# Nanobody design against a STAS domain-containing protein

The target is a STAS domain-containing protein.

Target sequence: MEIPTIRMRLLAEAPSRLWMAAGGTLGVTTQRQLRQWLHDHAEDGYRKFFLDLRELRCADGALAGELCALFPRIADARFHLIGAPDRIRDCVIGDERFTLHTAPDTAWWQWAHGS

Starting nanobody, numbered sequentially along the chain: QVQLQESGGGLVQAGGSLTLSCAVSGLTISTVPTGWFRQAPGKEREFVAAISKSGRFTYYTDSVKGRFTISRDNAKNTVFLQMNSLKPEDTAVYYCAADRDPNVDIFLGISDDYYWGQGTQVTVSS

The two are predicted to dock like this:
Amino acid sequence: MEIPTIRMRLLAEAPSRLWMAAGGTLGVTTQRQLRQWLHDHAEDGYRKFFLDLRELRCADGALAGELCALFPRIADARFHLIGAPDRIRDCVIGDERFTLHTAPDTAWWQWAHGS
Amino acid sequence: QVQLQESGGGLVQAGGSLTLSCAVSGLTISTVPTGWFRQAPGKEREFVAAISKSGRFTYYTDSVKGRFTISRDNAKNTVFLQMNSLKPEDTAVYYCAADRDPNVDIFLGISDDYYWGQGTQVTVSS
């Protein structure tokens, strides 16, 4: 079985917010690594995460419980997900911390206006 | 011309320690993520440890957590892997790798298109 890989690019950063694009395949190992990355940045004081996931895929071996646990459980954190894979979208539907975008233009508005 | 040169491998008894070094030329290691991988005989090459472009994030495969530590010295342009409490299962050729794309801040997993070193053998005897 091929080991999944993810490349992440930090495209923008401002006080307490960041815009990260992730591309590749999310599997057992890479989902735990991505979870740790998000947790570490939340511990560092980031509270707004703009995550462009349009080039991200979930491997068959990705665990549903781990996918739903990717995001830090911090009440004042806000996550703007652009093009989230269905399995990630399913985990976050109904959670007020998340805003789902199909394209980056609405997320860009939210980035620029500080909400 | 980017070159990665591993050193520090050898024969060591179980429970022992080794420090691997990866000297990099042609590329500034603080501009890309870097990591260590290993390949045991008859096995696929596997991820061991990585450090992000900024150096703030380190991560490890489960079997080495608590025993191995990745670090780097930007002034020497060198990446290190401290390996403690070695087990026979750690026997492998260890490879250093760096991403080719300076826009990438973090790599997770393994890719054939990293810059790769030639490897250094680590053998852990019981």
């Amino acid at each position: 079985m091929e080991i999944p890989t993810i490349r992440m690019r930090l495209l923008a950063e401002a006080p307490s917010r960041l815009w990260m694009a992730a591309g590749g395949t999310l599997g057992v190992t890479t989902q735990r690594q991505l979870r740790q990355w998000l947790h570490d940045h939340a511990e560092d004081g980031y509270r707004k995460f703009f995550l462009d996931l349009r080039e991200l895929r979930c491997a068959d071996g990705a665990l549903a419980g781990e996918l739903c646990a990717l995001f830090p459980r911090i009440a004042d954190a806000r996550f703007h997900l652009i093009g989230a894979p269905d399995r990630i979208r399913d985990c976050v539907i109904g959670d007020e911390r998340f805003t789902l975008h199909t394209a980056p233009d609405t997320a860009w508005w939210q980035w620029a206006h500080g909400s | 011309q980017v070159q990665l040169q591993e050193s520090g491998g050898g024969l060591v008894q179980a429970g022992g320690s080794l420090t691997l070094s990866c000297a990099v030329s042609g590329l500034t290691i603080s501009t890309v993520p870097t990591g260590w991988f290993r390949q045991a005989p008859g096995k696929e090459r596997e991820f061991v440890a990585a450090i992000s472009k900024s150096g703030r994030f380190t991560y490890y495969t489960d079997s080495v957590k608590g025993r191995f530590t990745i670090s780097r010295d930007n002034a020497k342009n060198t990446v290190f892997l401290q390996m403690n409490s070695l087990k026979p299962e750690d026997t492998a050729v260890y490879y250093c790798a760096a991403d080719r794309d300076p826009n990438v801040d973090i790599f997770l997993g393994i890719s054939d298109d990293y810059y790769w070193g030639q490897g250094t053998q680590v053998t852990v005897s019981s």

All structures and binding outcomes here are computed predictions, with no experimental measurement behind them.

## 1. L108F

Leu108, in the binder's CDR3, makes backbone hydrogen bonds to target Thr5 and Ile6, and its side chain lies between strand residues Ile6 and Met8 and helix residues Gln33 and Leu34. Replacing it is computed to be favorable, and this variant becomes the template.

Phe108 keeps the Ile6 bond and rests against Ile6, Gln33 and Trp37, so a broad ring probably suits this junction of strand and helix. Elsewhere, Asp105 loses its bond to target Leu10 while Asn103 gains one, Tyr59 bonds to target Asp40, and Asp101 pairs with target Arg9.

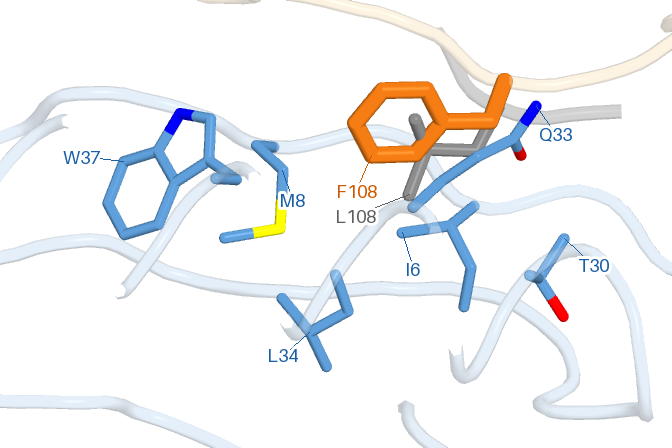
L108F with the old side chain in gray, the new in orange, and target residues including Ile6, Gln33 and Trp37 in blue. Throughout, dashed lines are the polar contacts of just the one model drawn; a bond that most other predictions lack is treated as absent in the text.

## 2. F108I

The template's Phe108 touches target Ile6, Gln33 and Trp37. With isoleucine there, the modelled interaction gets much weaker, and the nanobody cannot be placed reliably. Hydrophobicity alone seems insufficient: isoleucine branches near the backbone and lacks the ring's reach.

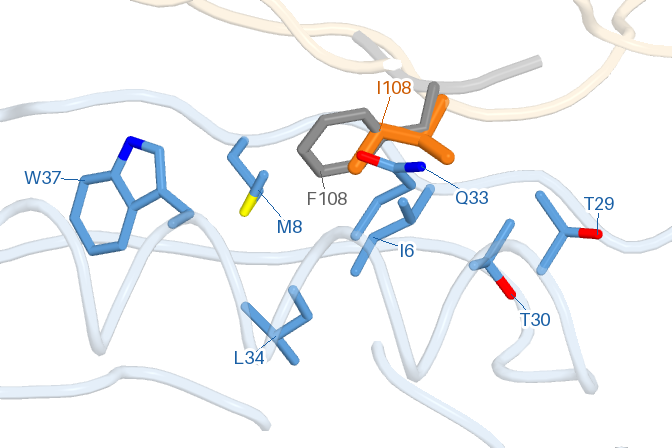
F108I beside target Ile6, Met8, Gln33 and Trp37.

## 3. F108N

Asparagine now replaces the same ring between target Ile6 and the helix. This variant is expected to be a far weaker binder and has no dependable docked position. A small amide is probably a poor cover for this largely nonpolar patch.

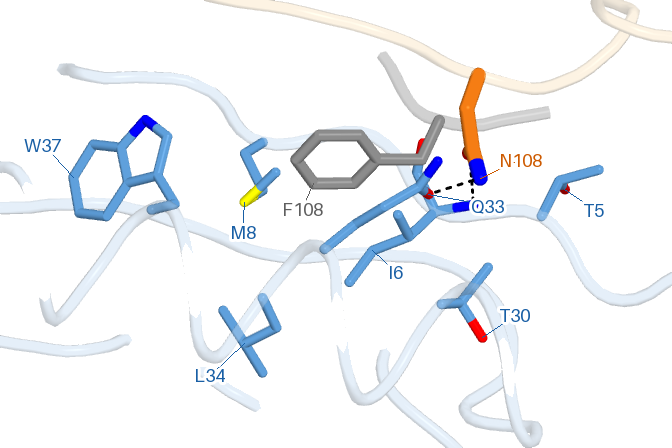
F108N with target Ile6, Gln33, Leu34 and Trp37.

## 4. V104Y

Val104 of CDR3 sits against the target strand's Arg7 and Arg9. Tyrosine is predicted to weaken binding sharply, leaving the arrangement of the complex uncertain. Although aromatic rings can stack on arginine, this spot may only have room for something compact.

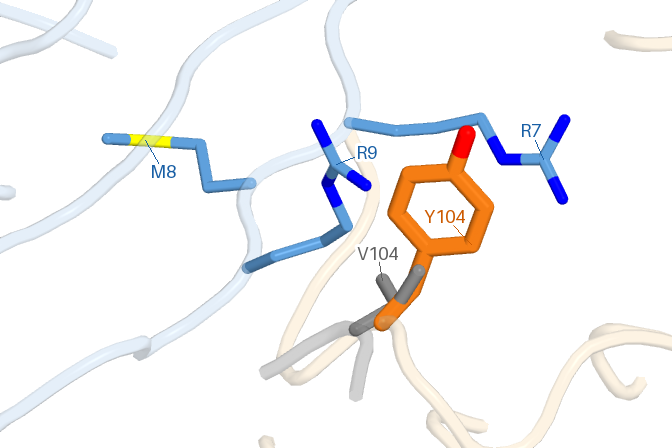
V104Y near target Arg7, Met8 and Arg9.

## 5. F107Y

Phe107, also in CDR3, only grazes target Ile6 and Arg7. Adding a hydroxyl is computed to be unfavorable.

Tyr107 makes fuller contact with both residues, and Asp105 gains a hydrogen bond to target Trp37. However, Phe108 trades target Trp37 for Met8, and the bonds from Tyr59 to target Asp40 and from Ile110 to target Thr5 disappear. The local gain may come at the cost of shifting the wider interface.

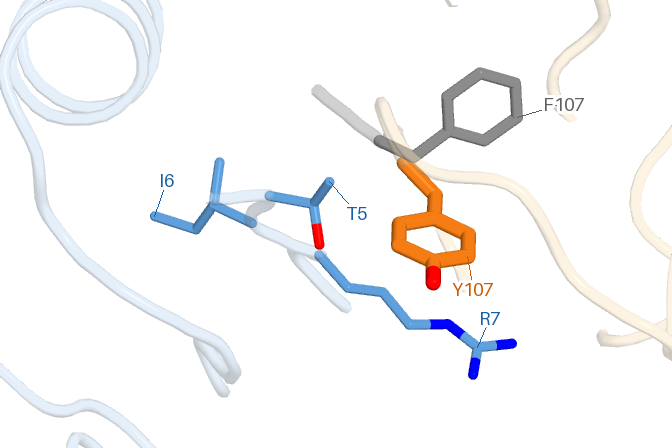
F107Y alongside target Thr5, Ile6 and Arg7.

## 6. P33A+S52N+N103Q

The binder's Pro33 (CDR1) and Ser52 (CDR2) have no consistent contact with the target, while Asn103 (CDR3) bonds backbone to backbone with target Leu10. Together, the replacements make the modelled interaction much stronger, and all three pass into the template.

Gln103 preserves the Leu10 bond and leans on target Arg9, and Asp113 adds packing against target Arg7. Ala33 and Asn52 still make no lasting contact. Glutamine's extra length may help, but the other two could act through loop shape, so the credit cannot be divided.

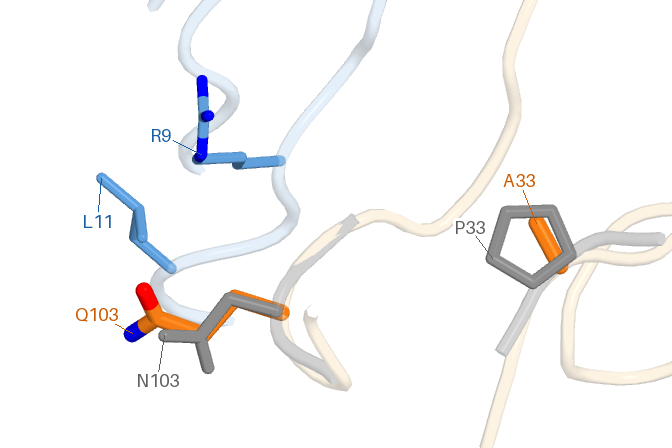
N103Q and P33A, shown with target Arg9 and Leu11.

## 7. F108L

In the new template, Phe108 touches target Ile6 and Gln33 and retains its backbone bond to Ile6. Restoring leucine is predicted to weaken binding greatly. Leu108 has the same partners, so the contacts do not explain the drop, though the result agrees with the earlier preference for phenylalanine.

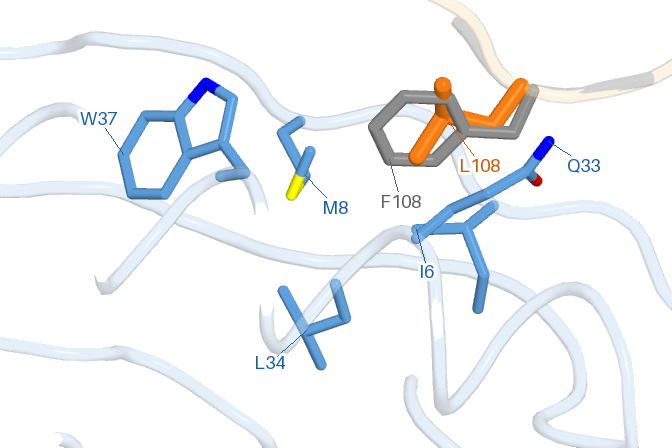
F108L among target Ile6, Met8, Gln33 and Trp37.

## 8. Y59E

Tyr59 of CDR2 lies on the target helix at Gln36 and Trp37 and hydrogen-bonds to Asp40. The glutamate variant is expected to be a weaker binder.

Glu59 touches only target Gln33, while the binder's Asn52, Phe57 and Ile106 come into contact with Trp37. The likely cost is losing both the ring and a hydrogen-bond donor, and bringing negative charge near Asp40.

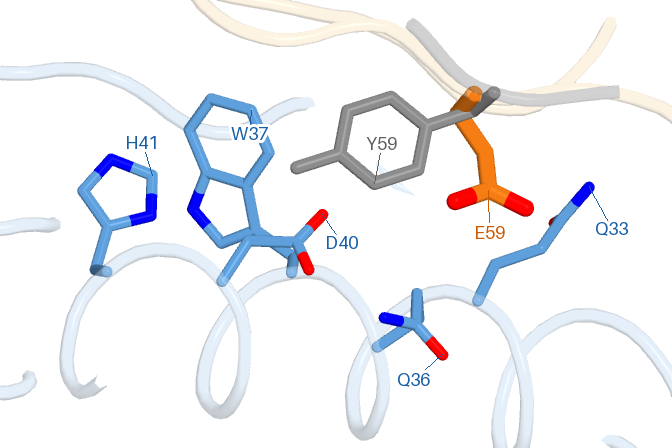
Y59E facing target Gln33, Gln36, Trp37 and Asp40.

## 9. F57R+F108Y+D113E

Phe57 of CDR2 covers target Asp40, His41 and Asp44, Phe108 touches target Ile6 and Gln33, and Asp113 of CDR3 forms a salt bridge with target Arg7. The combination is computed to be unfavorable.

Arg57 forms salt bridges with both target aspartates, but Glu113 touches Arg7 without forming one. Tyr108 keeps its backbone bond and its Gln33 contact while its ring leaves Ile6 for target Thr29, and Ile106 loses its packing against target Met8. These losses may outweigh the new charge pairs, but no single replacement can be blamed.

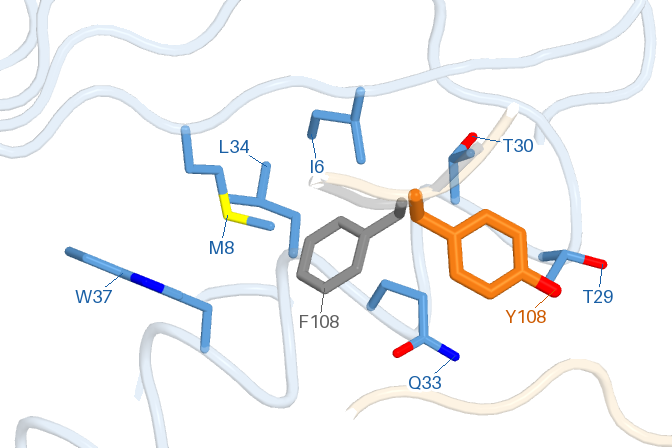
F108Y with target Ile6, Thr29, Gln33 and nearby residues.

## 10. D101V

Asp101 in CDR3 is salt-bridged to target Arg9. The modelled interaction gets weaker with valine, which merely brushes target Arg7. Losing the charge pair is the simplest explanation.

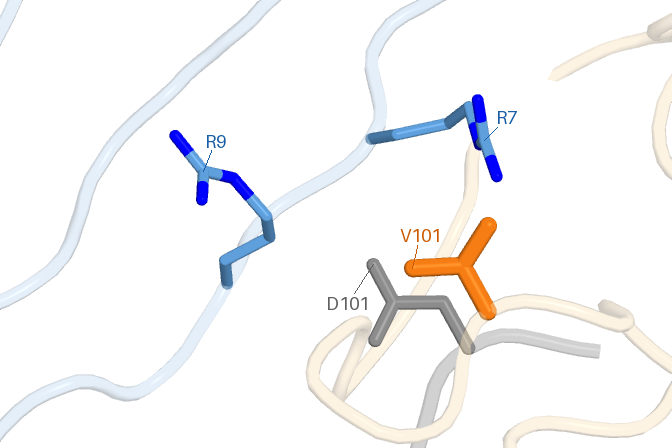
D101V near target Arg7 and Arg9.

## 11. G109A

Gly109 of CDR3 makes only glancing contact with target Thr5. Adding a methyl group is predicted to weaken binding substantially.

Ala109 has no persistent partner, and the backbone bonds on either side, Phe108 to target Ile6 and Ile110 to target Thr5, are lost. Tyr59 also leaves target Trp37, and a few new contacts elsewhere do not appear to compensate. Glycine probably permits a backbone shape or close approach that a side chain obstructs.

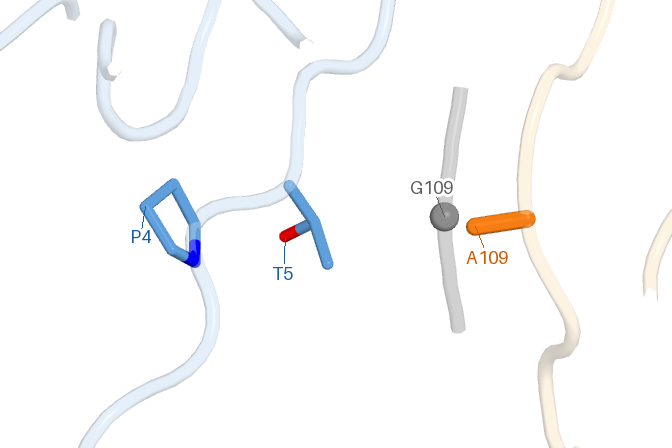
G109A next to target Pro4 and Thr5.

## 12. G109P

Proline takes the place of the same glycine beside target Thr5. The result is expected to be a much weaker binder, and no trustworthy binding mode emerges. Proline adds bulk and restricts the backbone, which fits the idea that this position needs glycine's small size or freedom.

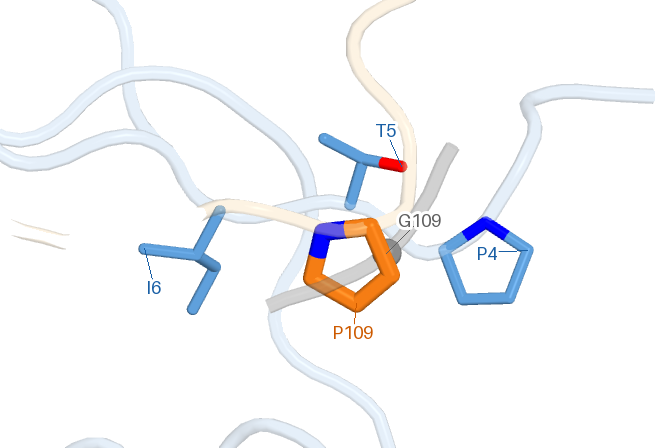
G109P overlaid on the template's pose, with target Pro4, Thr5 and Ile6.

## 13. D101R

This replacement reverses the charge of Asp101, the partner of target Arg9. It is computed to be strongly unfavorable, with no settled placement on the target. Valine only removes the attraction, whereas arginine probably adds repulsion from target Arg7 and Arg9.

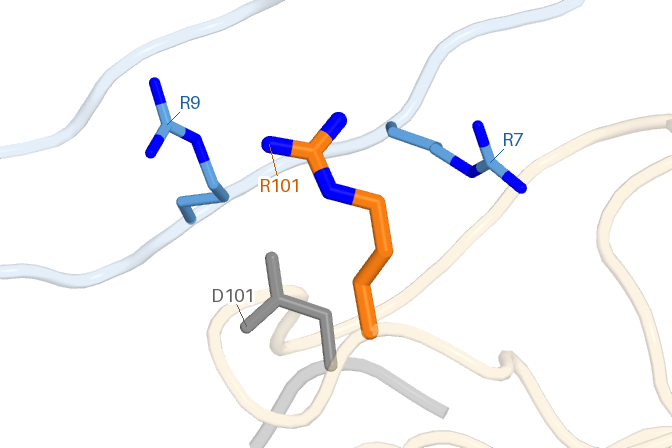
D101R with target Arg7 and Arg9.

## 14. F108D

Aspartate replaces the Phe108 ring that rests on target Ile6 and Gln33. Predicted binding becomes far weaker, and the docking is unreliable. A short, charged side chain would cover little of this patch and be costly to withdraw from water.

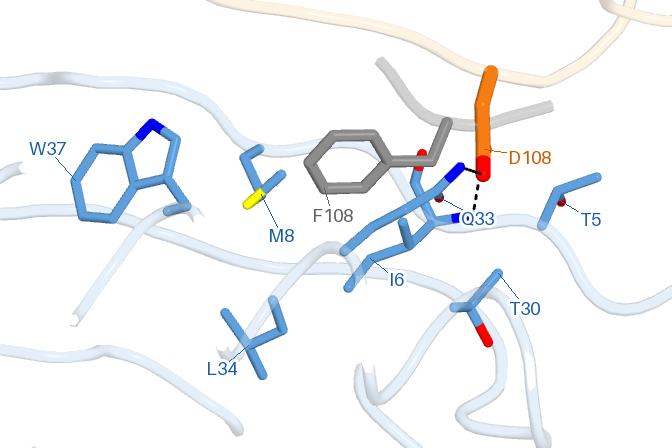
F108D amid target Ile6, Met8, Gln33 and Leu34.

## 15. F108P

Phe108 holds target Ile6 through both its ring and its backbone. With proline, the modelled interaction gets much weaker, and the complex has no well-defined geometry. Proline lacks both the aromatic surface and the backbone NH, so it could disrupt packing and strand pairing together.

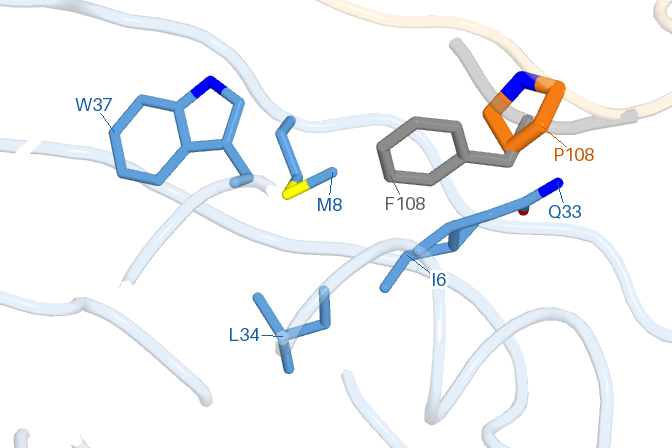
F108P by target Ile6, Met8, Gln33 and Trp37.

## 16. I110P

Ile110 of CDR3 hydrogen-bonds through its backbone to target Thr5. Proline here is predicted to strengthen binding, and the replacement is kept.

Pro110 retains that bond, presumably through its carbonyl, and nestles against target Ile3. The binder's framework joins in, with Glu44 reaching target Ile3 and Phe47 reaching target Gln33. The rigid ring may steady a conformation that already fits the target's N-terminal loop.

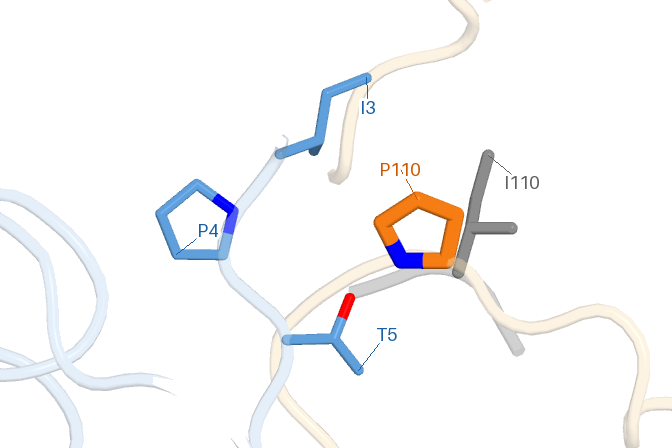
I110P against target Ile3, Pro4 and Thr5.

## The resulting design

The best design carries P33A+S52N+N103Q+L108F+I110P. It is expected to be a much stronger binder than the starting nanobody, and its interface is modelled with confidence.

Final sequence: QVQLQESGGGLVQAGGSLTLSCAVSGLTISTVATGWFRQAPGKEREFVAAINKSGRFTYYTDSVKGRFTISRDNAKNTVFLQMNSLKPEDTAVYYCAADRDPQVDIFFGPSDDYYWGQGTQVTVSS

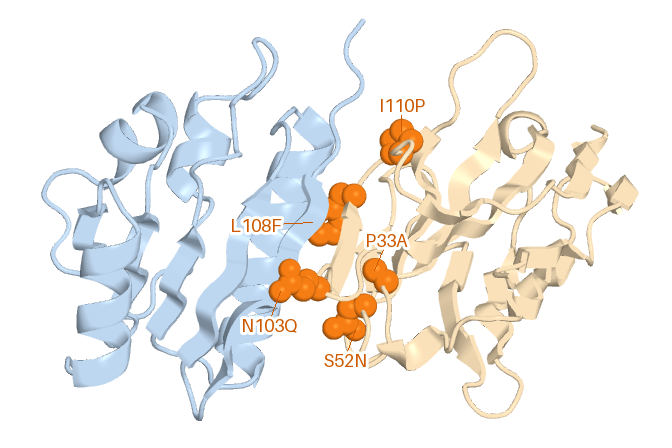
The final complex, with the target in pale blue, the binder in pale orange and side chains that differ from the start as orange spheres.

## What the target wants from a binder

The predictions favor a CDR3 that runs along the target's N-terminal strand, with backbone bonds from Gln103 to target Leu10, Asp105 and Ile106 to Met8, Phe108 to Ile6, and Pro110 to Thr5. Phenylalanine is preferred at 108, between target Ile6 and Gln33, followed by glycine at 109 and proline at 110. Target Arg7 and Arg9 suit acidic partners, supplied by Asp99 and Asp113 and probed most directly at Asp101, although its salt bridge is not evident in the final model. Compact Val104 lies against both arginines. Ala33, Asn52 and Gln103 are supported only as a group.

On the helix, the predictions favor Tyr59 against target Gln36, Trp37 and Asp40. Phe57 covers target Asp40, His41 and Asp44, while the untested Arg56 and Asp62 pair with target Asp44 and Arg32, respectively.

The changes to avoid, according to these models, are aliphatic, small polar or proline residues at 108, side chains at 109, tyrosine at 104 or 107, loss or reversal of the charge at 101, and glutamate at 59. New contacts tend not to pay when the existing hydrogen bonds and packing are disturbed in exchange.